Mutating a nanobody against Proline-rich protein 6

This site on Proline-rich protein 6 posed a mixed chemical problem. Acidic and amide side chains on short helices lay near hydrophobic residues on strands and a loop with exposed backbone. A binder had to cover the nonpolar surface while finding partners for any polar groups it buried. All statements about binding were inferred from computed structures, and nothing was measured.

Target sequence: MSTMSKLVEKKGSCHCGRVRFTVDLPTEVTVVDCNCSICQRKGGPHLIVSQSRFRLDPESDQFLTKYQFGTKTAQHFFCNVCGVHPFSIPRSNPDGWDLHVGCLEDVGDIQITVEPFDGQNWEQQRSLAHLSSES

Starting nanobody: QVQLVESGGGLVQAGGSLRLSCAASGFILDISALAWYRQAPGKEREWVAAIWVNIELIRYADSVKGRFTISRDNAKNTVYLQMNSLKPEDTAVYYCNVYLRARGEPYGHYWGQGTQVTVSA

The predicted pose of the binder on its target:
Amino acid sequence: MSTMSKLVEKKGSCHCGRVRFTVDLPTEVTVVDCNCSICQRKGGPHLIVSQSRFRLDPESDQFLTKYQFGTKTAQHFFCNVCGVHPFSIPRSNPDGWDLHVGCLEDVGDIQITVEPFDGQNWEQQRSLAHLSSES
Amino acid sequence: QVQLVESGGGLVQAGGSLRLSCAASGFILDISALAWYRQAPGKEREWVAAIWVNIELIRYADSVKGRFTISRDNAKNTVYLQMNSLKPEDTAVYYCNVYLRARGEPYGHYWGQGTQVTVSA
Repeated sequence: MSTMSKLVEKKGSCHCGRVRFTVDLPTEVTVVDCNCSICQRKGGPHLIVSQSRFRLDPESDQFLTKYQFGTKTAQHFFCNVCGVHPFSIPRSNPDGWDLHVGCLEDVGDIQITVEPFDGQNWEQQRSLAHLSSES
Repeated sequence: QVQLVESGGGLVQAGGSLRLSCAASGFILDISALAWYRQAPGKEREWVAAIWVNIELIRYADSVKGRFTISRDNAKNTVYLQMNSLKPEDTAVYYCNVYLRARGEPYGHYWGQGTQVTVSA
């Protein structure tokens, strides 16, 4: 029998606070540590969530710039004032959001398990679809 | 002064369609974000659909995904909500919200007065 997880609302932002969002998280999460070129430059683990759990403030639009490269499948977003990249729409989960864990506030009550992901060898990796399929 | 006026609401049978419009008037320099919200009697206002213009992102609430389409006409400063396959649960007052900058003002949120949508069984 599945354990019912209570969701708690967390806030997140870039460093200057111009890009802001909220997310509903369970008290235990799995985060991804990816070694691909963009993730190495971003640094730190990221947390994939379903679309229904994430809300981007409309005021943030004017402070975001979208970056894409290669196949242009992933959409990377960064604050165009302070440079921090608080989230993306990742190639692995186009139906979800990929949040930079360092941009989340007050997460000391969340138990975090880190899963490595070999993004340099993408075509050989297992699906991460399960990380964005939860309501 | 900037004003938003919603139109296109009305009474429709389940399975039908309506197209809502939200026309912005005034001297508008830039539109950054557009959204539709709805509020049924006795319930909190809920988000329905949105466009983040600069980052070219469109999102829908799960309850309307696949049935509703948000769009805009830049030349007319108008945002639309095409509502197909309507259900009684879609009955609500629909509000548009636009985050924009008017001449001589900082960016701000503007709300319309709402338009009633009623879906009969």

Numbering ran sequentially along each chain and followed no antibody scheme. In the starting model, the binder's CDR2 lay across the target's strand residues and reached its helical D61, while CDR1 and CDR3 met the target's helical stretch from P58 to Q62. Each mutant was made from, and compared with, the best design so far, called the reference. All mutations were in the binder.

Mutant 1. The R59P+Y107K variant lost heavily to the reference on predicted affinity. R59 in CDR2 had hydrogen-bonded to target Q51 and lain against target W97, while Y107 in CDR3 had rested on target Q62. No reliable complex emerged for the mutant. Proline cannot offer arginine's reach or hydrogen-bond donors, and lysine lacks tyrosine's flat ring, but this pair could not show which loss mattered.

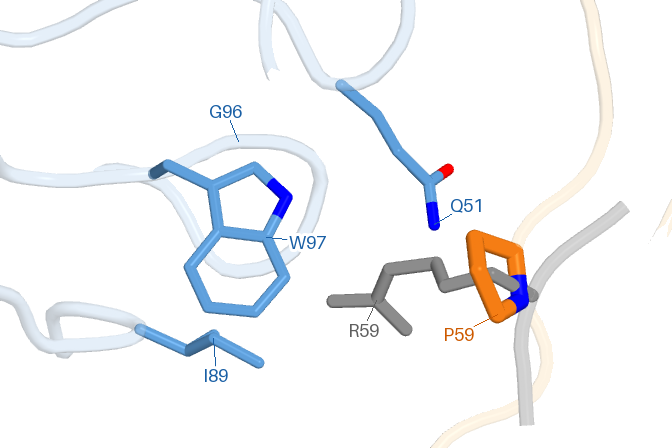
R59P near target Q51, I89, G96 and W97, with the old side chain gray, the new one orange and target residues blue. These views use one predicted model apiece and draw its polar contacts as dashes; the text follows the consensus of the predictions, so the two can differ.

Mutant 2. S32N made for a worse binder in the prediction. S32 in CDR1 had hydrogen-bonded to target D61. Asparagine kept that bond and added close contact with the same residue, so the contacts did not explain the decline.

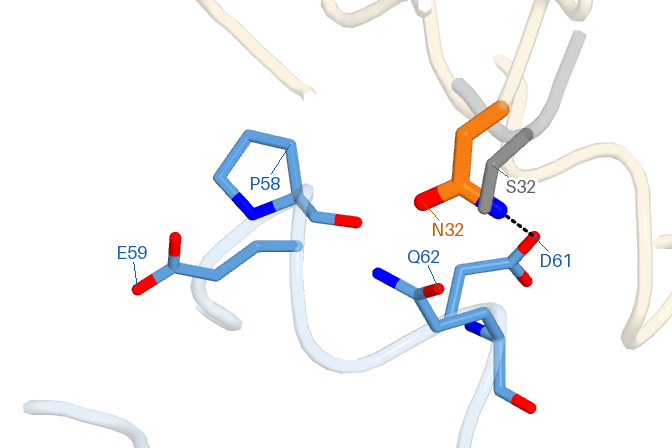
S32N beside target P58, E59, D61 and Q62.

Mutant 3. Once N54D+Y99H was made, the binder was expected to grip far more loosely than the reference. N54 in CDR2 had hydrogen-bonded to the backbone of target D61 and L64, and Y99 in CDR3 had leaned on target E59. The mutant's placement was uncertain. Aspartate removes the amide donor and brings negative charge toward target D61, a plausible penalty, though Y99H may also have contributed.

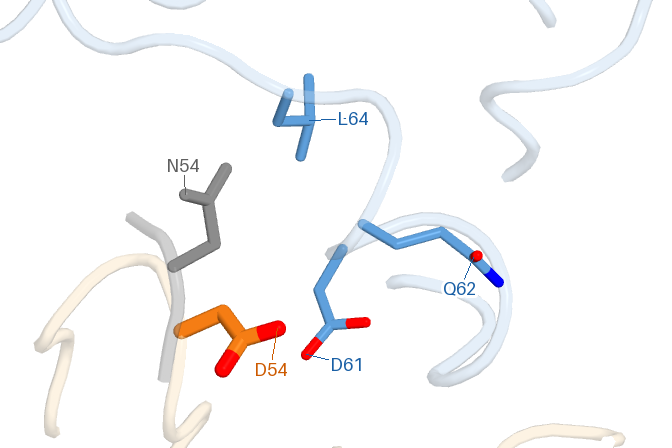
N54D with target D61, Q62 and L64.

Mutant 4. W52F probably left the binder holding less tightly, according to the model. W52 in CDR2 had touched target L56 and D61 and hydrogen-bonded to the backbone of target D57. Phenylalanine kept the packing but, lacking the indole NH, lost the bond. Binder S32 also lost its bond to target D61, and binder P106 replaced Y107 against target Q62. In this background, the lost polar contacts were a likely cost.

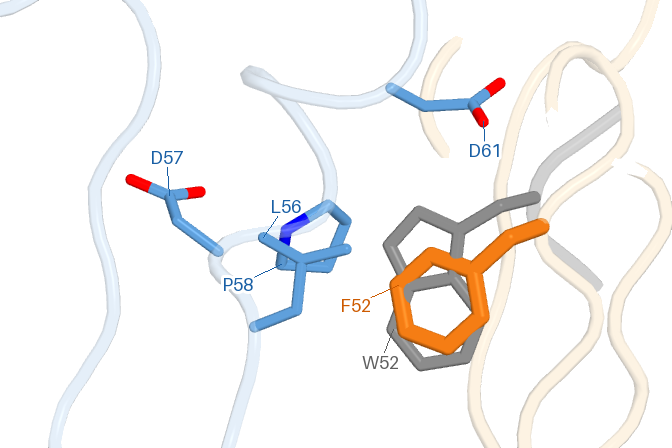
W52F among target L56, D57, P58 and D61.

Mutant 5. Against the reference, L57F lost by a wide margin on computed affinity. L57 in CDR2 had sat against W97 on a target strand, and the mutant could not be placed dependably. Both side chains are hydrophobic, which suggested a problem of shape: a rigid, larger ring may not fit where leucine did.

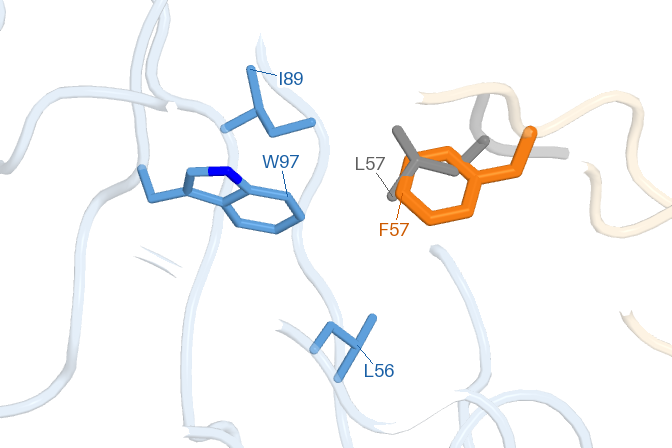
L57F, laid onto the earlier design's pose, near target L56, I89 and W97.

Mutant 6. N54Q made for a much worse predicted binder. The hydrogen bonds from binder N54 to the backbone of target D61 and L64 gave way to no trustworthy arrangement. Glutamine carries the same amide one methylene farther out. Because backbone partners have little freedom to follow, the position probably needed asparagine's exact reach as well as its chemistry.

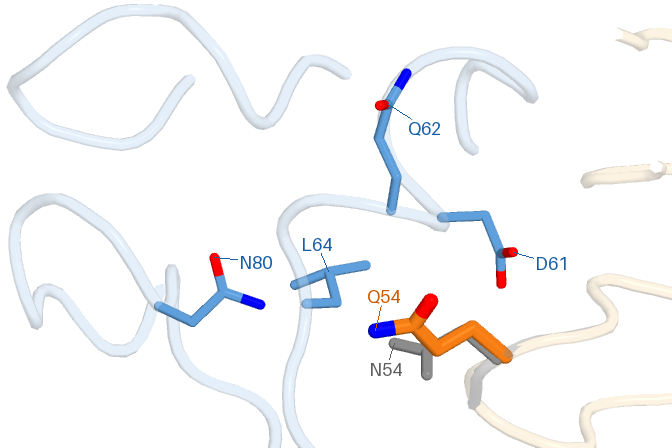
N54Q with target D61, Q62, L64 and N80.

Mutant 7. With R59P alone, the modelled grip was far looser than that of the reference. As in mutant 1, binder R59's contacts with target Q51 and W97 were not replaced by any settled binding mode. Proline was thus sufficient for a large loss, leaving the effect of Y107K unknown. It may have acted by removing the arginine side chain, distorting the backbone, or both.

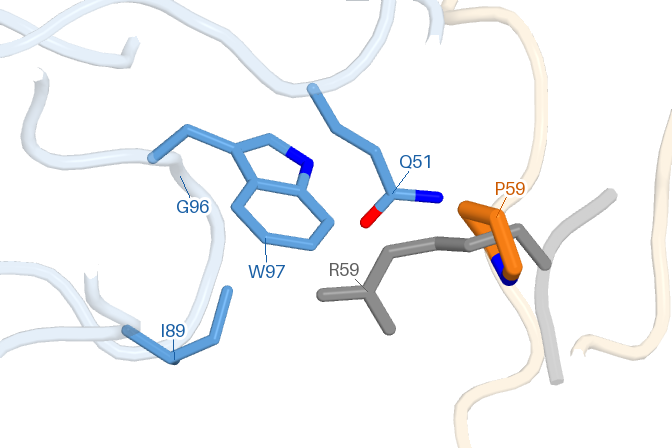
R59P alongside target Q51, I89, G96 and W97.

Mutant 8. S32L probably tightened binding, by the prediction, and became the reference. Leucine gave up serine's hydrogen bond to target D61 and settled against target E59 and Q62, plausibly covering the nonpolar stems of those polar side chains. Elsewhere, binder W47 met target Q51, binder Y107 met target E59, and binder R59 traded its bond to target Q51 for one to the backbone of target P94. Binder A33 left target P58, and the salt bridge from binder E56 to target K66 disappeared. The gain may therefore have reflected a broader reseating.

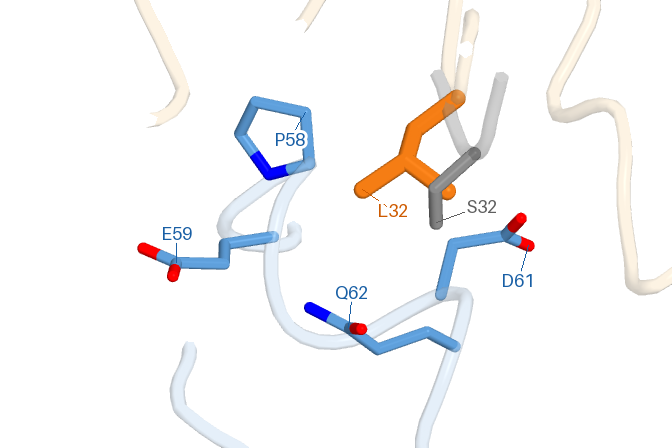
S32L beside target P58, E59, D61 and Q62.

Mutant 9. The V53L+E56R variant fell far behind the new reference on predicted affinity. These CDR2 positions had only grazed target D61 and K66, respectively, yet the mutant yielded no credible complex. Arginine could have been repelled by target K66, or leucine could have disturbed the loop, but the faint earlier contacts did not settle the matter.

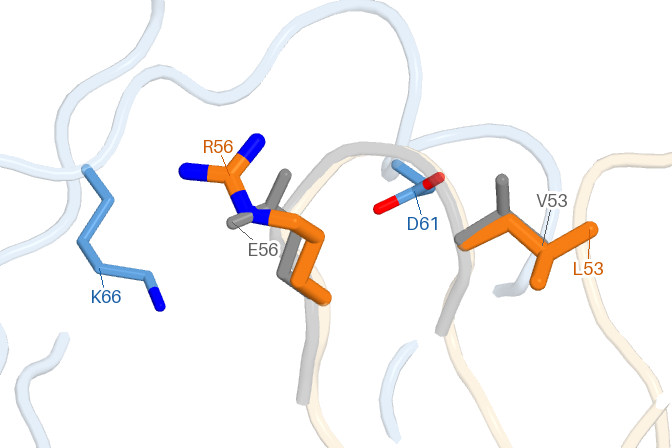
E56R and V53L near target D61 and K66.

Mutant 10. R59L+Y99V made for a far worse binder in the calculation. Binder R59 had hydrogen-bonded to the backbone of the target's P94, D95 and G96 loop, whereas leucine only touched target Q51. Binder Y99 had covered target P58 and E59, and valine reached only P58. Binder W47 also lost target Q51. Both shorter, nonpolar side chains gave up contacts, so either could have contributed.

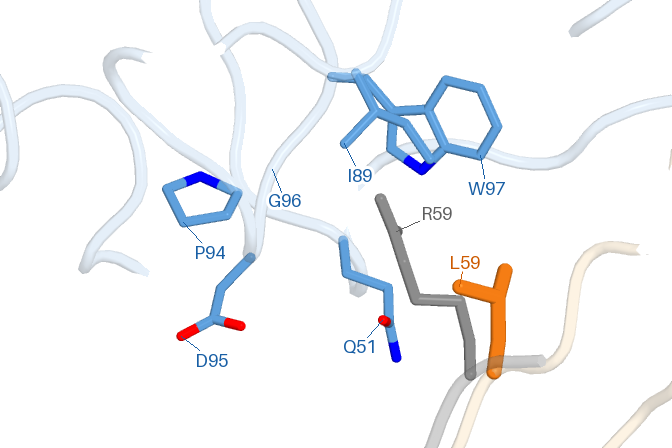
R59L with target Q51, I89, P94, D95, G96 and W97.

Mutant 11. Once Y99R+H109M was made, the binder was predicted to hold far more loosely. In CDR3, Y99 had lain over target P58 and E59, and H109 had just brushed target P58. The mutant's position was unresolved. Arginine might seem a natural partner for target E59, but any attraction apparently failed to offset the effects of replacing both rings.

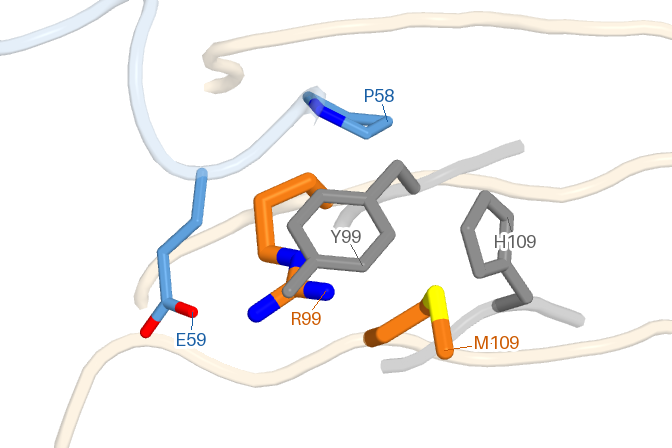
Y99R and H109M near target P58 and E59.

Mutant 12. L57A probably weakened binding, in the model. Leucine had contacted target I89 and W97, and alanine kept only W97. Binder W52 gained contacts with target L56 and W97, and the salt bridge from binder E56 to target K66 returned. However, binder W47 left target Q51, and hydrogen bonds were lost between binder I55 and target K66 and between binder R59 and target P94. Together with L57F, this suggested a hydrophobic space that alanine underfilled and phenylalanine crowded.

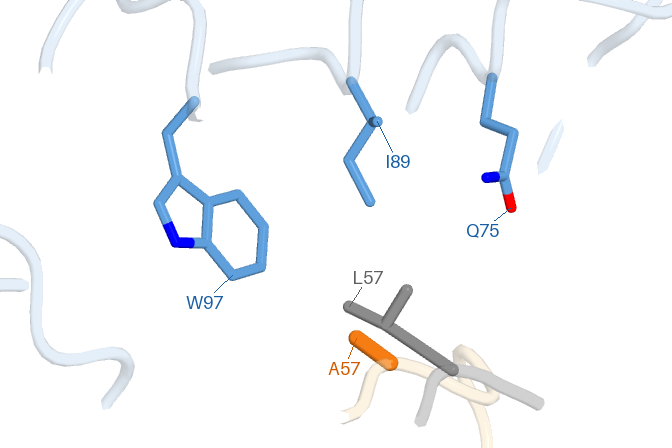
L57A beside target Q75, I89 and W97.

Mutant 13. Against the reference, L32V+R59K lost badly on computed affinity. Binder L32 had lain against target E59 and Q62, and binder R59 had bonded to the target loop. No convincing complex formed. Valine has less reach than leucine, and lysine keeps the charge without arginine's broad array of donors. Either difference could have mattered, conservative as the mutations looked.

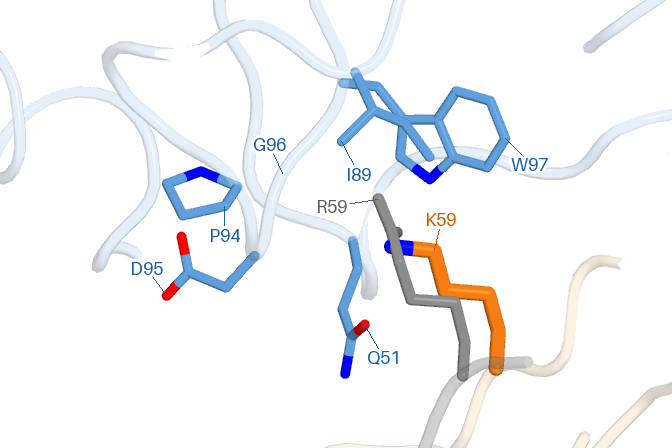
R59K with target Q51, I89, P94, D95, G96 and W97.

Mutant 14. L34M+W52F made for a far better predicted binder and became the reference. Position 34 in CDR1 had no lasting target contact before or after. Binder W52 had by now only skimmed target L56 and D61, whereas phenylalanine sat firmly against L56. Binder R59 regained its bond to target Q51, framework K65 reached target D95, and framework Y60 lost its backbone bond to target Q51. Unlike in mutant 4, the tryptophan had no hydrogen bond to the target to give up, which may have made the smaller ring affordable. Methionine may have helped through the nanobody's internal packing, but neither mutation was isolated in this background.

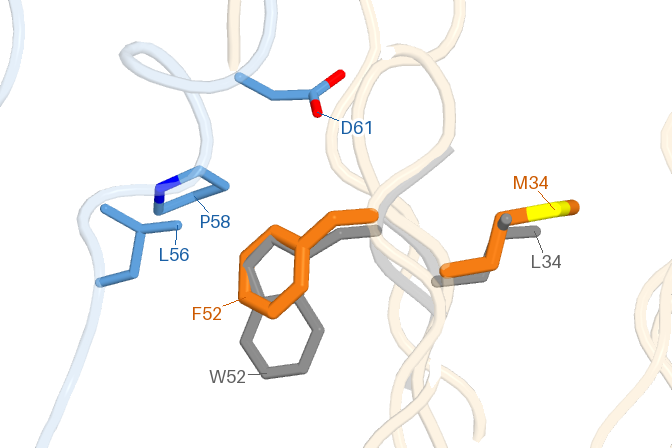
W52F and L34M, with target L56, P58 and D61.

Mutant 15. With E56W+R59W, the expected grip was far looser than that of the reference. Binder E56 had been at the margin of target K66 and Q75, while binder R59 had bridged target Q51, W97 and the P94 to G96 loop. The mutant found no dependable placement. Tryptophan could hardly reproduce that polar network, and the added bulk at either position may have obstructed the approach.

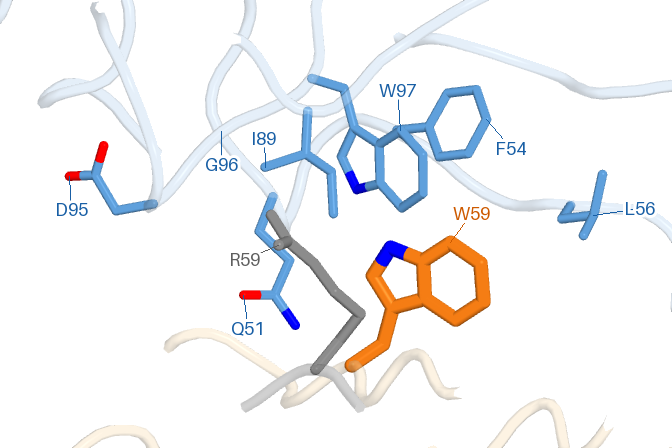
R59W among target Q51, F54, L56, I89, D95, G96 and W97.

Mutant 16. F52D+V53L probably left binding much weaker, as computed. Binder F52 had rested on target L56, and binder V53 had lightly touched target D61. How the mutant would sit remained unclear. Aspartate would put a charge against a leucine and near an acidic residue, both unfavorable. V53L had also been part of mutant 9, however, and could not be cleared.

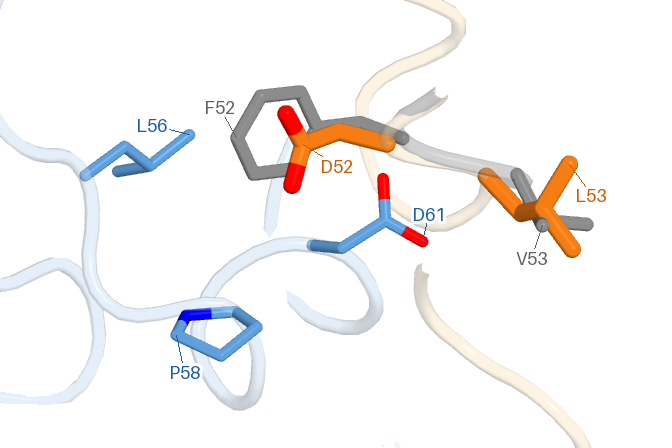
F52D and V53L, laid onto the earlier design's pose, near target L56, P58 and D61.

Mutant 17. The I55S+Y99N variant lost heavily on predicted affinity. Binder I55 in CDR2 had nestled against target L64 and F77 while its backbone bonded to target D61 and K66, and binder Y99 had covered target P58 and E59. The model offered no reliable replacement for these contacts. Both mutations exchanged a large packing surface for a small polar group, a likely cost that could not be divided between them.

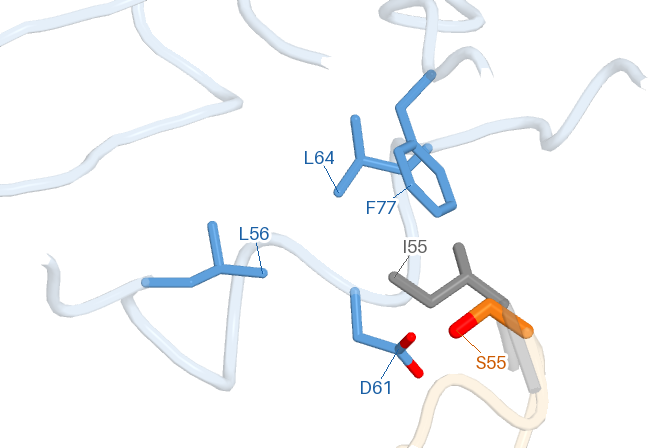
I55S, laid onto the earlier design's pose, near target L56, D61, L64 and F77.

The best design overall was mutant 14, carrying S32L+L34M+W52F. It was predicted to bind far better than the starting nanobody, and its interface was modelled with confidence.

Final nanobody: QVQLVESGGGLVQAGGSLRLSCAASGFILDILAMAWYRQAPGKEREWVAAIFVNIELIRYADSVKGRFTISRDNAKNTVYLQMNSLKPEDTAVYYCNVYLRARGEPYGHYWGQGTQVTVSA

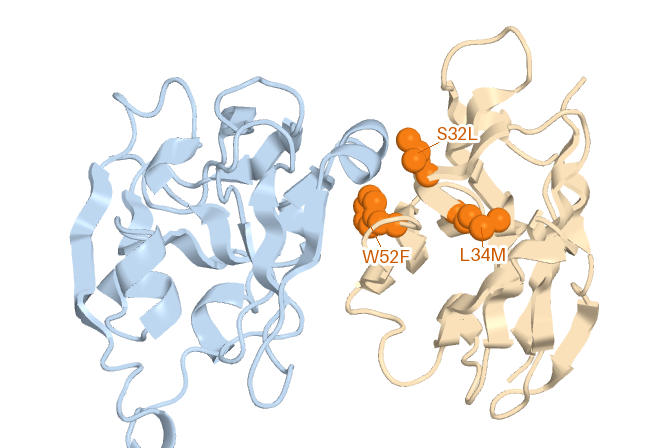
The whole final complex, with the target pale blue, the binder pale orange and side chains that differ from the start as orange spheres.

For this target, the predictions favored a CDR2 that combined fitted hydrophobic side chains with precisely placed hydrogen bonds. Binder N54 supplied a short amide for the backbone of target D61 and L64. Binder R59 supplied a long, donor-rich side chain for target Q51 and the P94 to G96 loop, with framework K65 nearby forming a salt bridge to target D95. Between these polar anchors, binder I55 covered target L64 and F77, and a medium-sized leucine at binder 57 suited target F77, I89 and W97.

Along the target's helical stretch, the predictions preferred leucine at binder 32 to serine or asparagine, and the best design kept tyrosines at 99 and 107 over target P58 and E59. Phenylalanine at binder 52, against target L56, was favored only in the company of L32 and M34. The clearest things to avoid were a longer amide at 54, proline at 59, and a ring or a very small side chain at 57. Other replacements of N54 and R59, and changes to V53, I55, E56 or Y99, also fared poorly in the predictions, though only in pairs that left their individual costs unknown.